Substitutions in a nanobody designed against a nuclear transport factor 2 family protein

The target was a nuclear transport factor 2 family protein from Bacteroidota.

Target sequence: MVKFACKTTCGNAPKKRFLLEFNKAFAEVVIDFMINSVSDNFEWVLVGDKSIQGKENFKAALETMKAYPSKEMILMNIITHGREAAVQGQLLLNDGSRYSFADIYTFTNAKGTEISRLVSHVIKLE

Starting nanobody, numbered sequentially: QVQLQESGGGLVQPGGSLRLSCAASGTGVNLDAMGWYRQAPGKERELVASIFLRVFTKYAESVEGRFTISRDNVKNTLYLQMNSLKPEDTAMYYCRDNDSGSWGQGTQVTVSS

Predicted structure:
Amino acid sequence: MVKFACKTTCGNAPKKRFLLEFNKAFAEVVIDFMINSVSDNFEWVLVGDKSIQGKENFKAALETMKAYPSKEMILMNIITHGREAAVQGQLLLNDGSRYSFADIYTFTNAKGTEISRLVSHVIKLE
Amino acid sequence: QVQLQESGGGLVQPGGSLRLSCAASGTGVNLDAMGWYRQAPGKERELVASIFLRVFTKYAESVEGRFTISRDNVKNTLYLQMNSLKPEDTAMYYCRDNDSGSWGQGTQVTVSS
Repeated sequence: MVKFACKTTCGNAPKKRFLLEFNKAFAEVVIDFMINSVSDNFEWVLVGDKSIQGKENFKAALETMKAYPSKEMILMNIITHGREAAVQGQLLLNDGSRYSFADIYTFTNAKGTEISRLVSHVIKLE
Repeated sequence: QVQLQESGGGLVQPGGSLRLSCAASGTGVNLDAMGWYRQAPGKERELVASIFLRVFTKYAESVEGRFTISRDNVKNTLYLQMNSLKPEDTAMYYCRDNDSGSWGQGTQVTVSS
């Protein structure tokens, strides 16, 4: 069971609540929710690494990620405006490594229930 | 086709350290998942450490806390930092691109006792 915490006002708006649930699903690797939350032409950019293009490639990456279980995720900030959002937090893996992340989201529309682009900035802390 | 070339092996005393490198080259070098494996004499090849998307890592229980896998995407190079080496770590160490299934030629690590 992944420990999950949000240290900000994460549930006070529908878009923030969606982002909280999306990140929780990421930590728990809930693939169906993740796939249903992104557009067909979704792009996941991992800054300093590569980008993953399309829903099918995203699903494949999530399947691979099951082999790298998380122990804890802490969300520290969620900021939303229009079709854009930012989520900052930390991720602890089962091997004891700790990461800080700041992710920039672009939604397909202002409702904020479908993600078209995710840009992830991840730094290993250890 | 991905080509892998290991280096950095050698002879070291118990308690010592080594850093292995695996240079990746060839057509379409875009490695999502990579790993280090080892094979001791008379044993099957076993996973030592793997890394996915530069961030997600896992380790064999026997090396956890002593070994660190990392990747430099600019150099297309995978690393294995091995600390607190033990005689039981003696093996041929192989780099693998898990996406293509390609293997390197191996580099020998010998921890003398």

All structures and binding changes described here were predicted computationally, not measured.

1. F52V and F56R, both in CDR2, reduced predicted binding relative to the starting design. Neither molecule could be placed reliably on the target, so contacts offered no explanation. The starting sequence remained the working design.

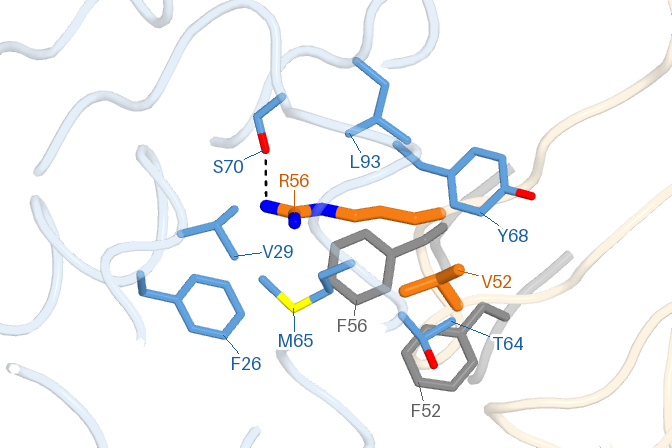
F52V and F56R near target T64, M65 and Y68, with old side chains gray, new ones orange and target residues blue. These views use one predicted model apiece and draw its polar contacts as dashes; the text goes by what most predictions agree on, which may be fewer bonds.

2. D32L in CDR1 and V55I in CDR2 improved predicted binding. A defined interface emerged, with L32 against target I52, and I55 against target V122 while hydrogen-bonding through its backbone to target Y99. Added hydrophobic surface probably suited these strand residues, although the two effects could not be separated. Both substitutions entered the working design.

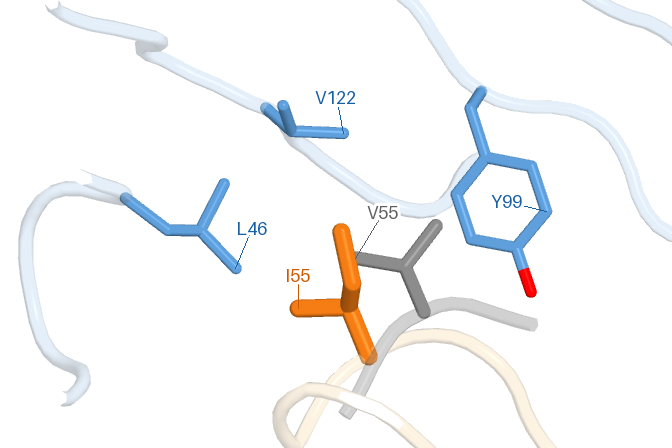
V55I with target L46, Y99 and V122.

3. With N30V and L31S in CDR1 and S50D and R54T in CDR2, predicted binding was essentially unchanged. Position 30 lost its backbone hydrogen bond to target K50, and position 50 still touched target Y68 but no longer bonded to it. T54 gave up arginine's bond to the target G48 backbone and gained one to target D49, whose salt bridge with framework R71 disappeared. Gains may have offset losses, and the variant was not retained.

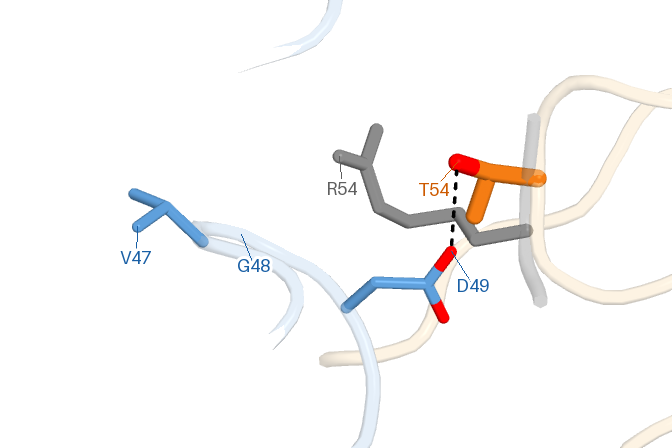
R54T with target V47, G48 and D49.

4. Predicted affinity rose sharply with A33L (CDR1), F52V and T57Y (CDR2), and D99L (CDR3). Whereas alanine had only grazed target T64, L33 rested against A61 and T64 of the target helix. L99 reached target N57, where aspartate had made no lasting contact. The smaller V52 kept target T64 and Y68 but released A61 and M65, and Y57 only brushed target Y68. Binder L32 spread onto target L46 and D49, while R54 and I55 lost hydrogen bonds. Better nonpolar fit plausibly outweighed those losses, though no single substitution could be credited. All four were carried forward.

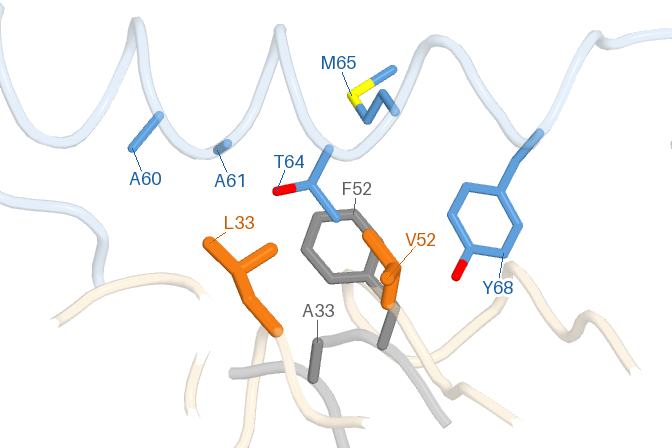
F52V and A33L with target A61, T64, M65 and Y68.

5. The CDR2 substitution K58F lowered predicted affinity. Both side chains lay against target Y68, but only lysine hydrogen-bonded to the target A67 backbone, and binder I55 also lost contact with target L93. A flexible chain with a polar tip may suit this helix end better than a ring. K58 was kept.

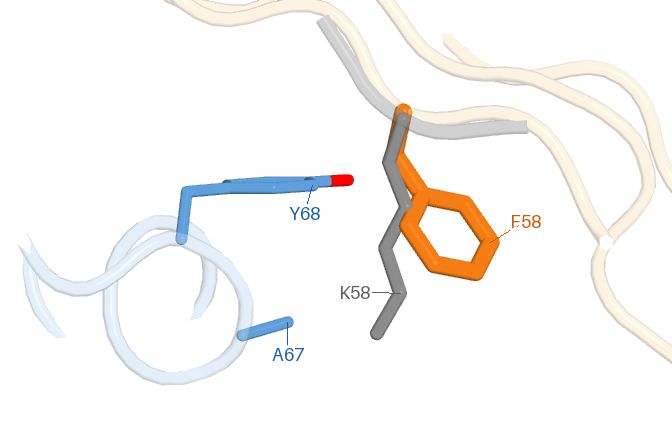
K58F with target A67 and Y68.

6. The N98M variant, altered in CDR3, was predicted to bind better. Asparagine had skimmed target A60 and T64, and methionine touched target T64 and Y68 just as lightly. Binder L32 gained contact with target S51, so the benefit may have been indirect. N98M joined the working design.

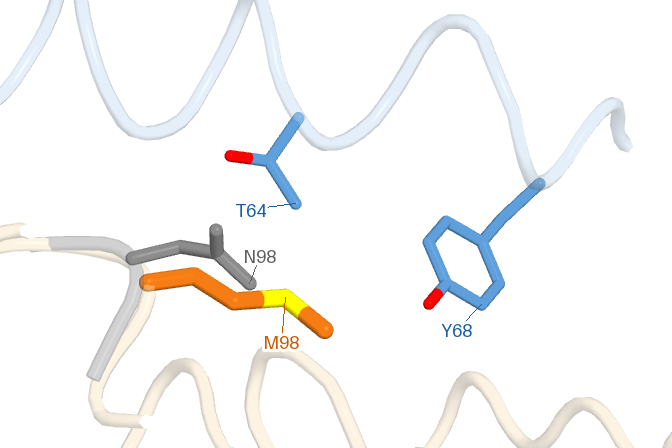
N98M with target T64 and Y68.

7. L32G greatly reduced predicted binding. Leucine had covered target L46, D49, K50, S51 and I52, whereas glycine made no persistent contact. Binder L53 picked up target L46, but R54 lost its salt bridge to target D49 and I55 left target L93. The leucine therefore appeared to anchor CDR1 and help position CDR2, and it was retained.

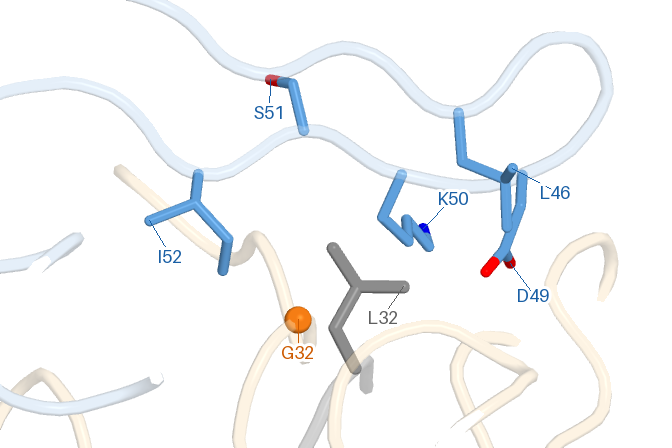
L32G with target L46 and D49 through I52.

8. N30D with K58L substantially underperformed the working design in silico. D30 stayed against target K50 but lost asparagine's hydrogen bond to the target S51 backbone, possibly because a carboxylate cannot donate one. L58, like lysine, contacted target Y68, and binder V29 gained a backbone bond to target K50. The cost could not be apportioned, and neither substitution was kept.

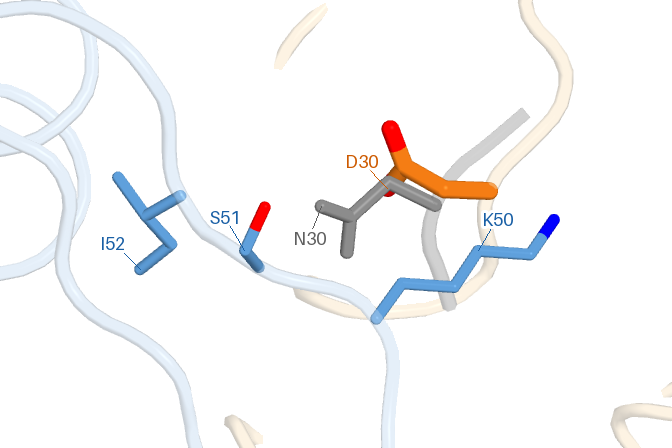
N30D with target K50, S51 and I52.

9. The combination of L32K, R54S, I55Q and F56Q was predicted to bind far worse, and no reliable binding mode remained. In the working design, I55 had contacted target L93, Y99 and V122, and F56 had contacted target M65, Y68, L91 and L93. Polar replacements at these positions and at 32 probably suited the hydrophobic surfaces poorly, and serine could not form the salt bridge to target D49. The set was discarded.

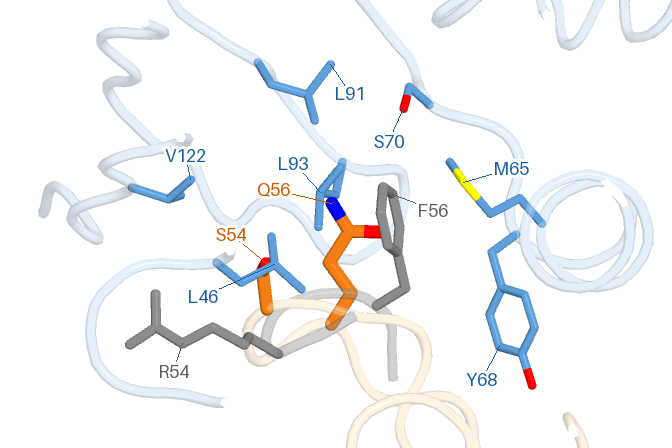
F56Q and R54S, laid onto the earlier design's pose, with target L46, M65, Y68 and L93.

10. Predicted affinity fell steeply with R54Y, I55L, F56G and K58L, all in CDR2. The model no longer docked the nanobody with confidence. Removing the F56 ring and the charge that paired with target D49 were plausible causes, but neither was isolated. The working design stood.

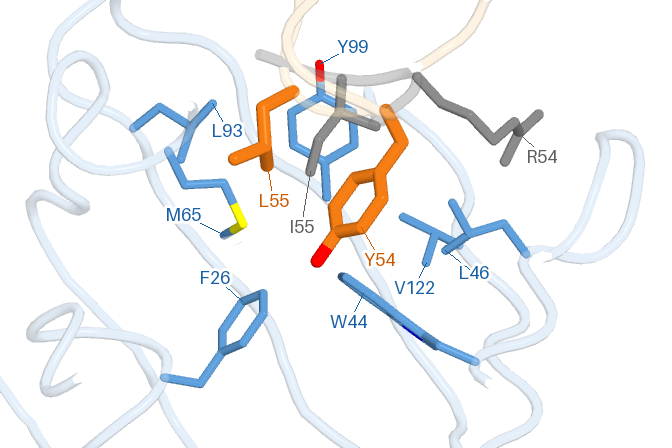
R54Y and I55L with target L46, L93, Y99 and V122.

11. N30Y, L32F, S50D and Y57N together markedly reduced predicted binding. Y30 reached target I52 and bonded to the target Q53 backbone instead of S51. F32 kept leucine's partners except target S51, D50 still bonded to target Y68, and N57 lost tyrosine's slight contact with it. Binder I55 left target L93, although new hydrogen bonds formed nearby. The larger CDR1 rings may have shifted the fit, but the contacts did not clearly explain so large a loss. None was adopted.

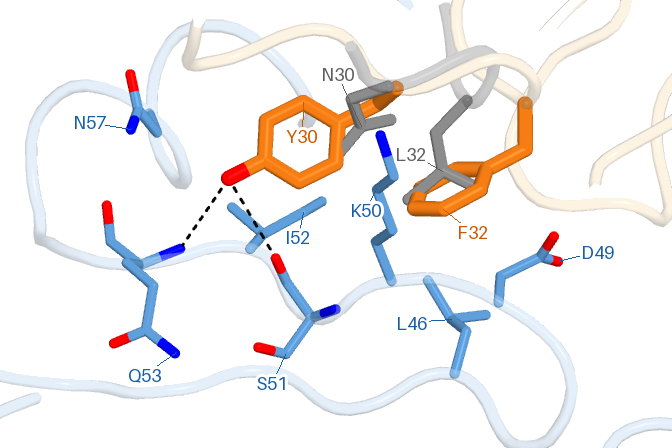
L32F and N30Y with target L46, K50, I52 and Q53.

12. With I55Y alone, the nanobody was predicted to bind much worse. Tyrosine retained target Y99 and V122 but not L93, and neighboring binder R54 lost its salt bridge to target D49. The ring was probably too bulky for the site that isoleucine occupied, so I55 was kept.

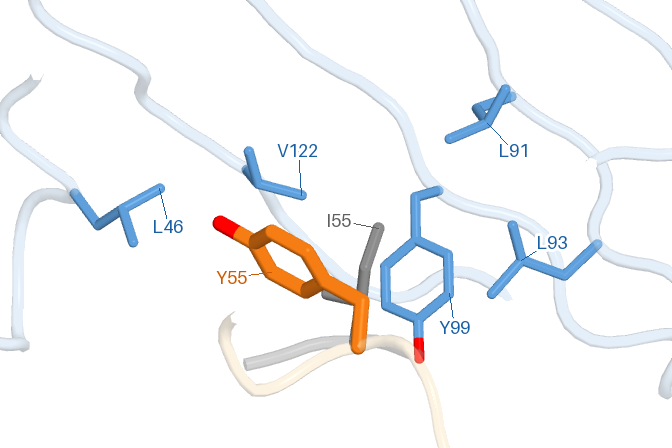
I55Y with target L93, Y99 and V122.

13. Pairing K58F with L99R caused a large fall in predicted affinity and left the placement uncertain. K58 had lain against target Y68, and L99 against target N57. K58F alone had cost less in variant 5, suggesting that arginine at 99 added to the penalty, although that earlier background lacked N98M. Both were rejected.

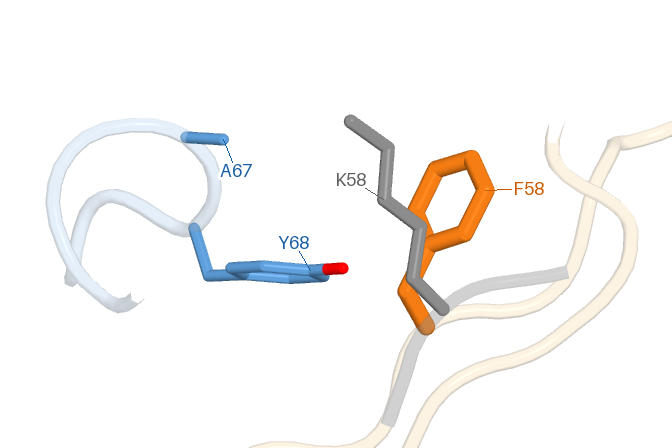
K58F with target A67 and Y68.

14. A variant carrying N30G, L32Y, I55L and Y57F underperformed by a wide margin in silico. No dependable complex was obtained. The substitutions removed the N30 side chain and reshaped both aliphatic contacts with the target strands, any of which could have mattered. The working design was left as it was.

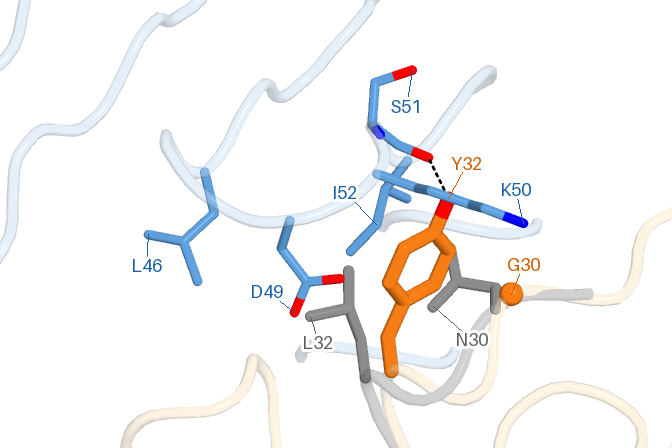
L32Y and N30G with target L46, K50, S51 and I52.

15. Predicted binding was strongly reduced by L33E with R54V. No trustworthy pose was found. Glutamate introduced a charge where leucine had met the nonpolar target A61, and valine removed the charge opposite target D49, so either could have been responsible. Neither was carried forward.

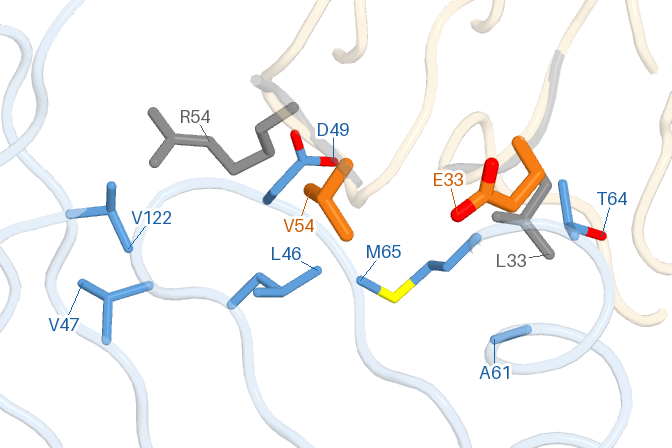
R54V and L33E, laid onto the earlier design's pose, with target D49, A61 and T64.

16. V29E, R54L, F56L and Y57H lowered predicted affinity considerably, again without a well-defined complex. V29 and Y57 had touched target K50 and Y68 only lightly, so losing the R54 salt bridge and the F56 ring seemed the likelier causes. The variant was set aside.

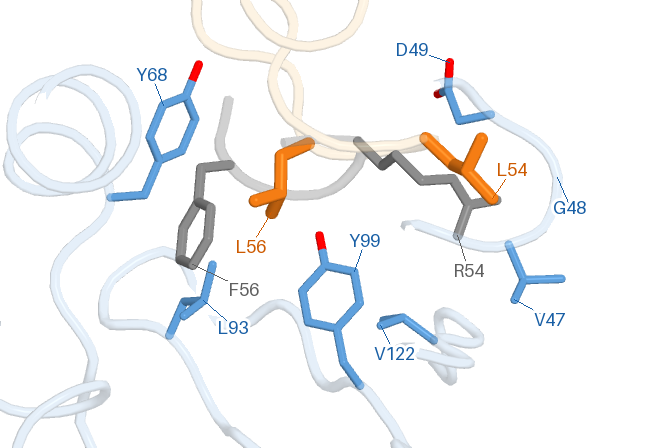
F56L and R54L with target D49, Y68 and L93.

17. The single substitution L32Y was predicted to bind far worse. Yet tyrosine kept all of leucine's partners and added hydrogen bonds to the target L46 and K50 backbones, while binder V29 and R54 also gained bonds. The contacts did not explain the result, although it was consistent with a preference for leucine's size and shape. L32 was retained.

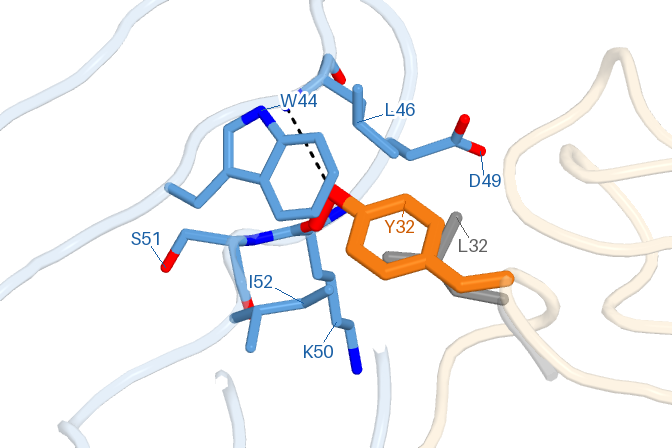
L32Y with target L46 and D49 through I52.

The best design overall was variant 6, carrying D32L, A33L, F52V, V55I, T57Y, N98M and D99L. It had a confidently modelled interface and was predicted to bind far better than the starting nanobody.

Final sequence: QVQLQESGGGLVQPGGSLRLSCAASGTGVNLLLMGWYRQAPGKERELVASIVLRIFYKYAESVEGRFTISRDNVKNTLYLQMNSLKPEDTAMYYCRDMLSGSWGQGTQVTVSS

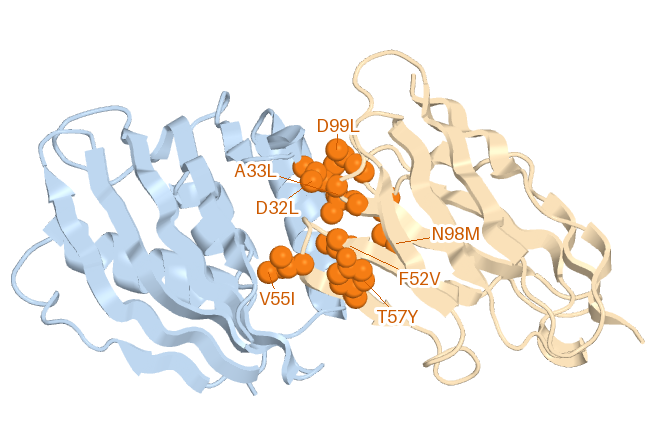
The final complex, with the target pale blue, the nanobody pale orange and side chains that differ from the start shown as orange spheres.

The predictions favored a largely hydrophobic interface spanning the target's strands and adjacent helix. The best-supported preferences were leucine at binder position 32, over target L46 and D49 through I52, and isoleucine at 55, against target L93, Y99 and V122. Support for other nonpolar contacts was less direct: F56 met target M65, Y68, L91 and L93, L53 met target W44 and M65, and L33, V52 and L99 lined the helix. Methionine was preferred to asparagine at 98 despite little direct contact.

Polar groups completed the modelled site. Binder R54, R71 and N73 engaged target D49, N30 bonded to the target S51 backbone, and S50 and K58 met target Y68. These roles were less certain, since positions 30, 50 and 54 were changed together without predicted cost in an earlier background. The predictions disfavored glycine or tyrosine at 32, tyrosine at 55, phenylalanine at 58, and combinations that put charged or polar residues in place of the hydrophobic contacts. Extra hydrogen bonds did not by themselves improve predicted binding.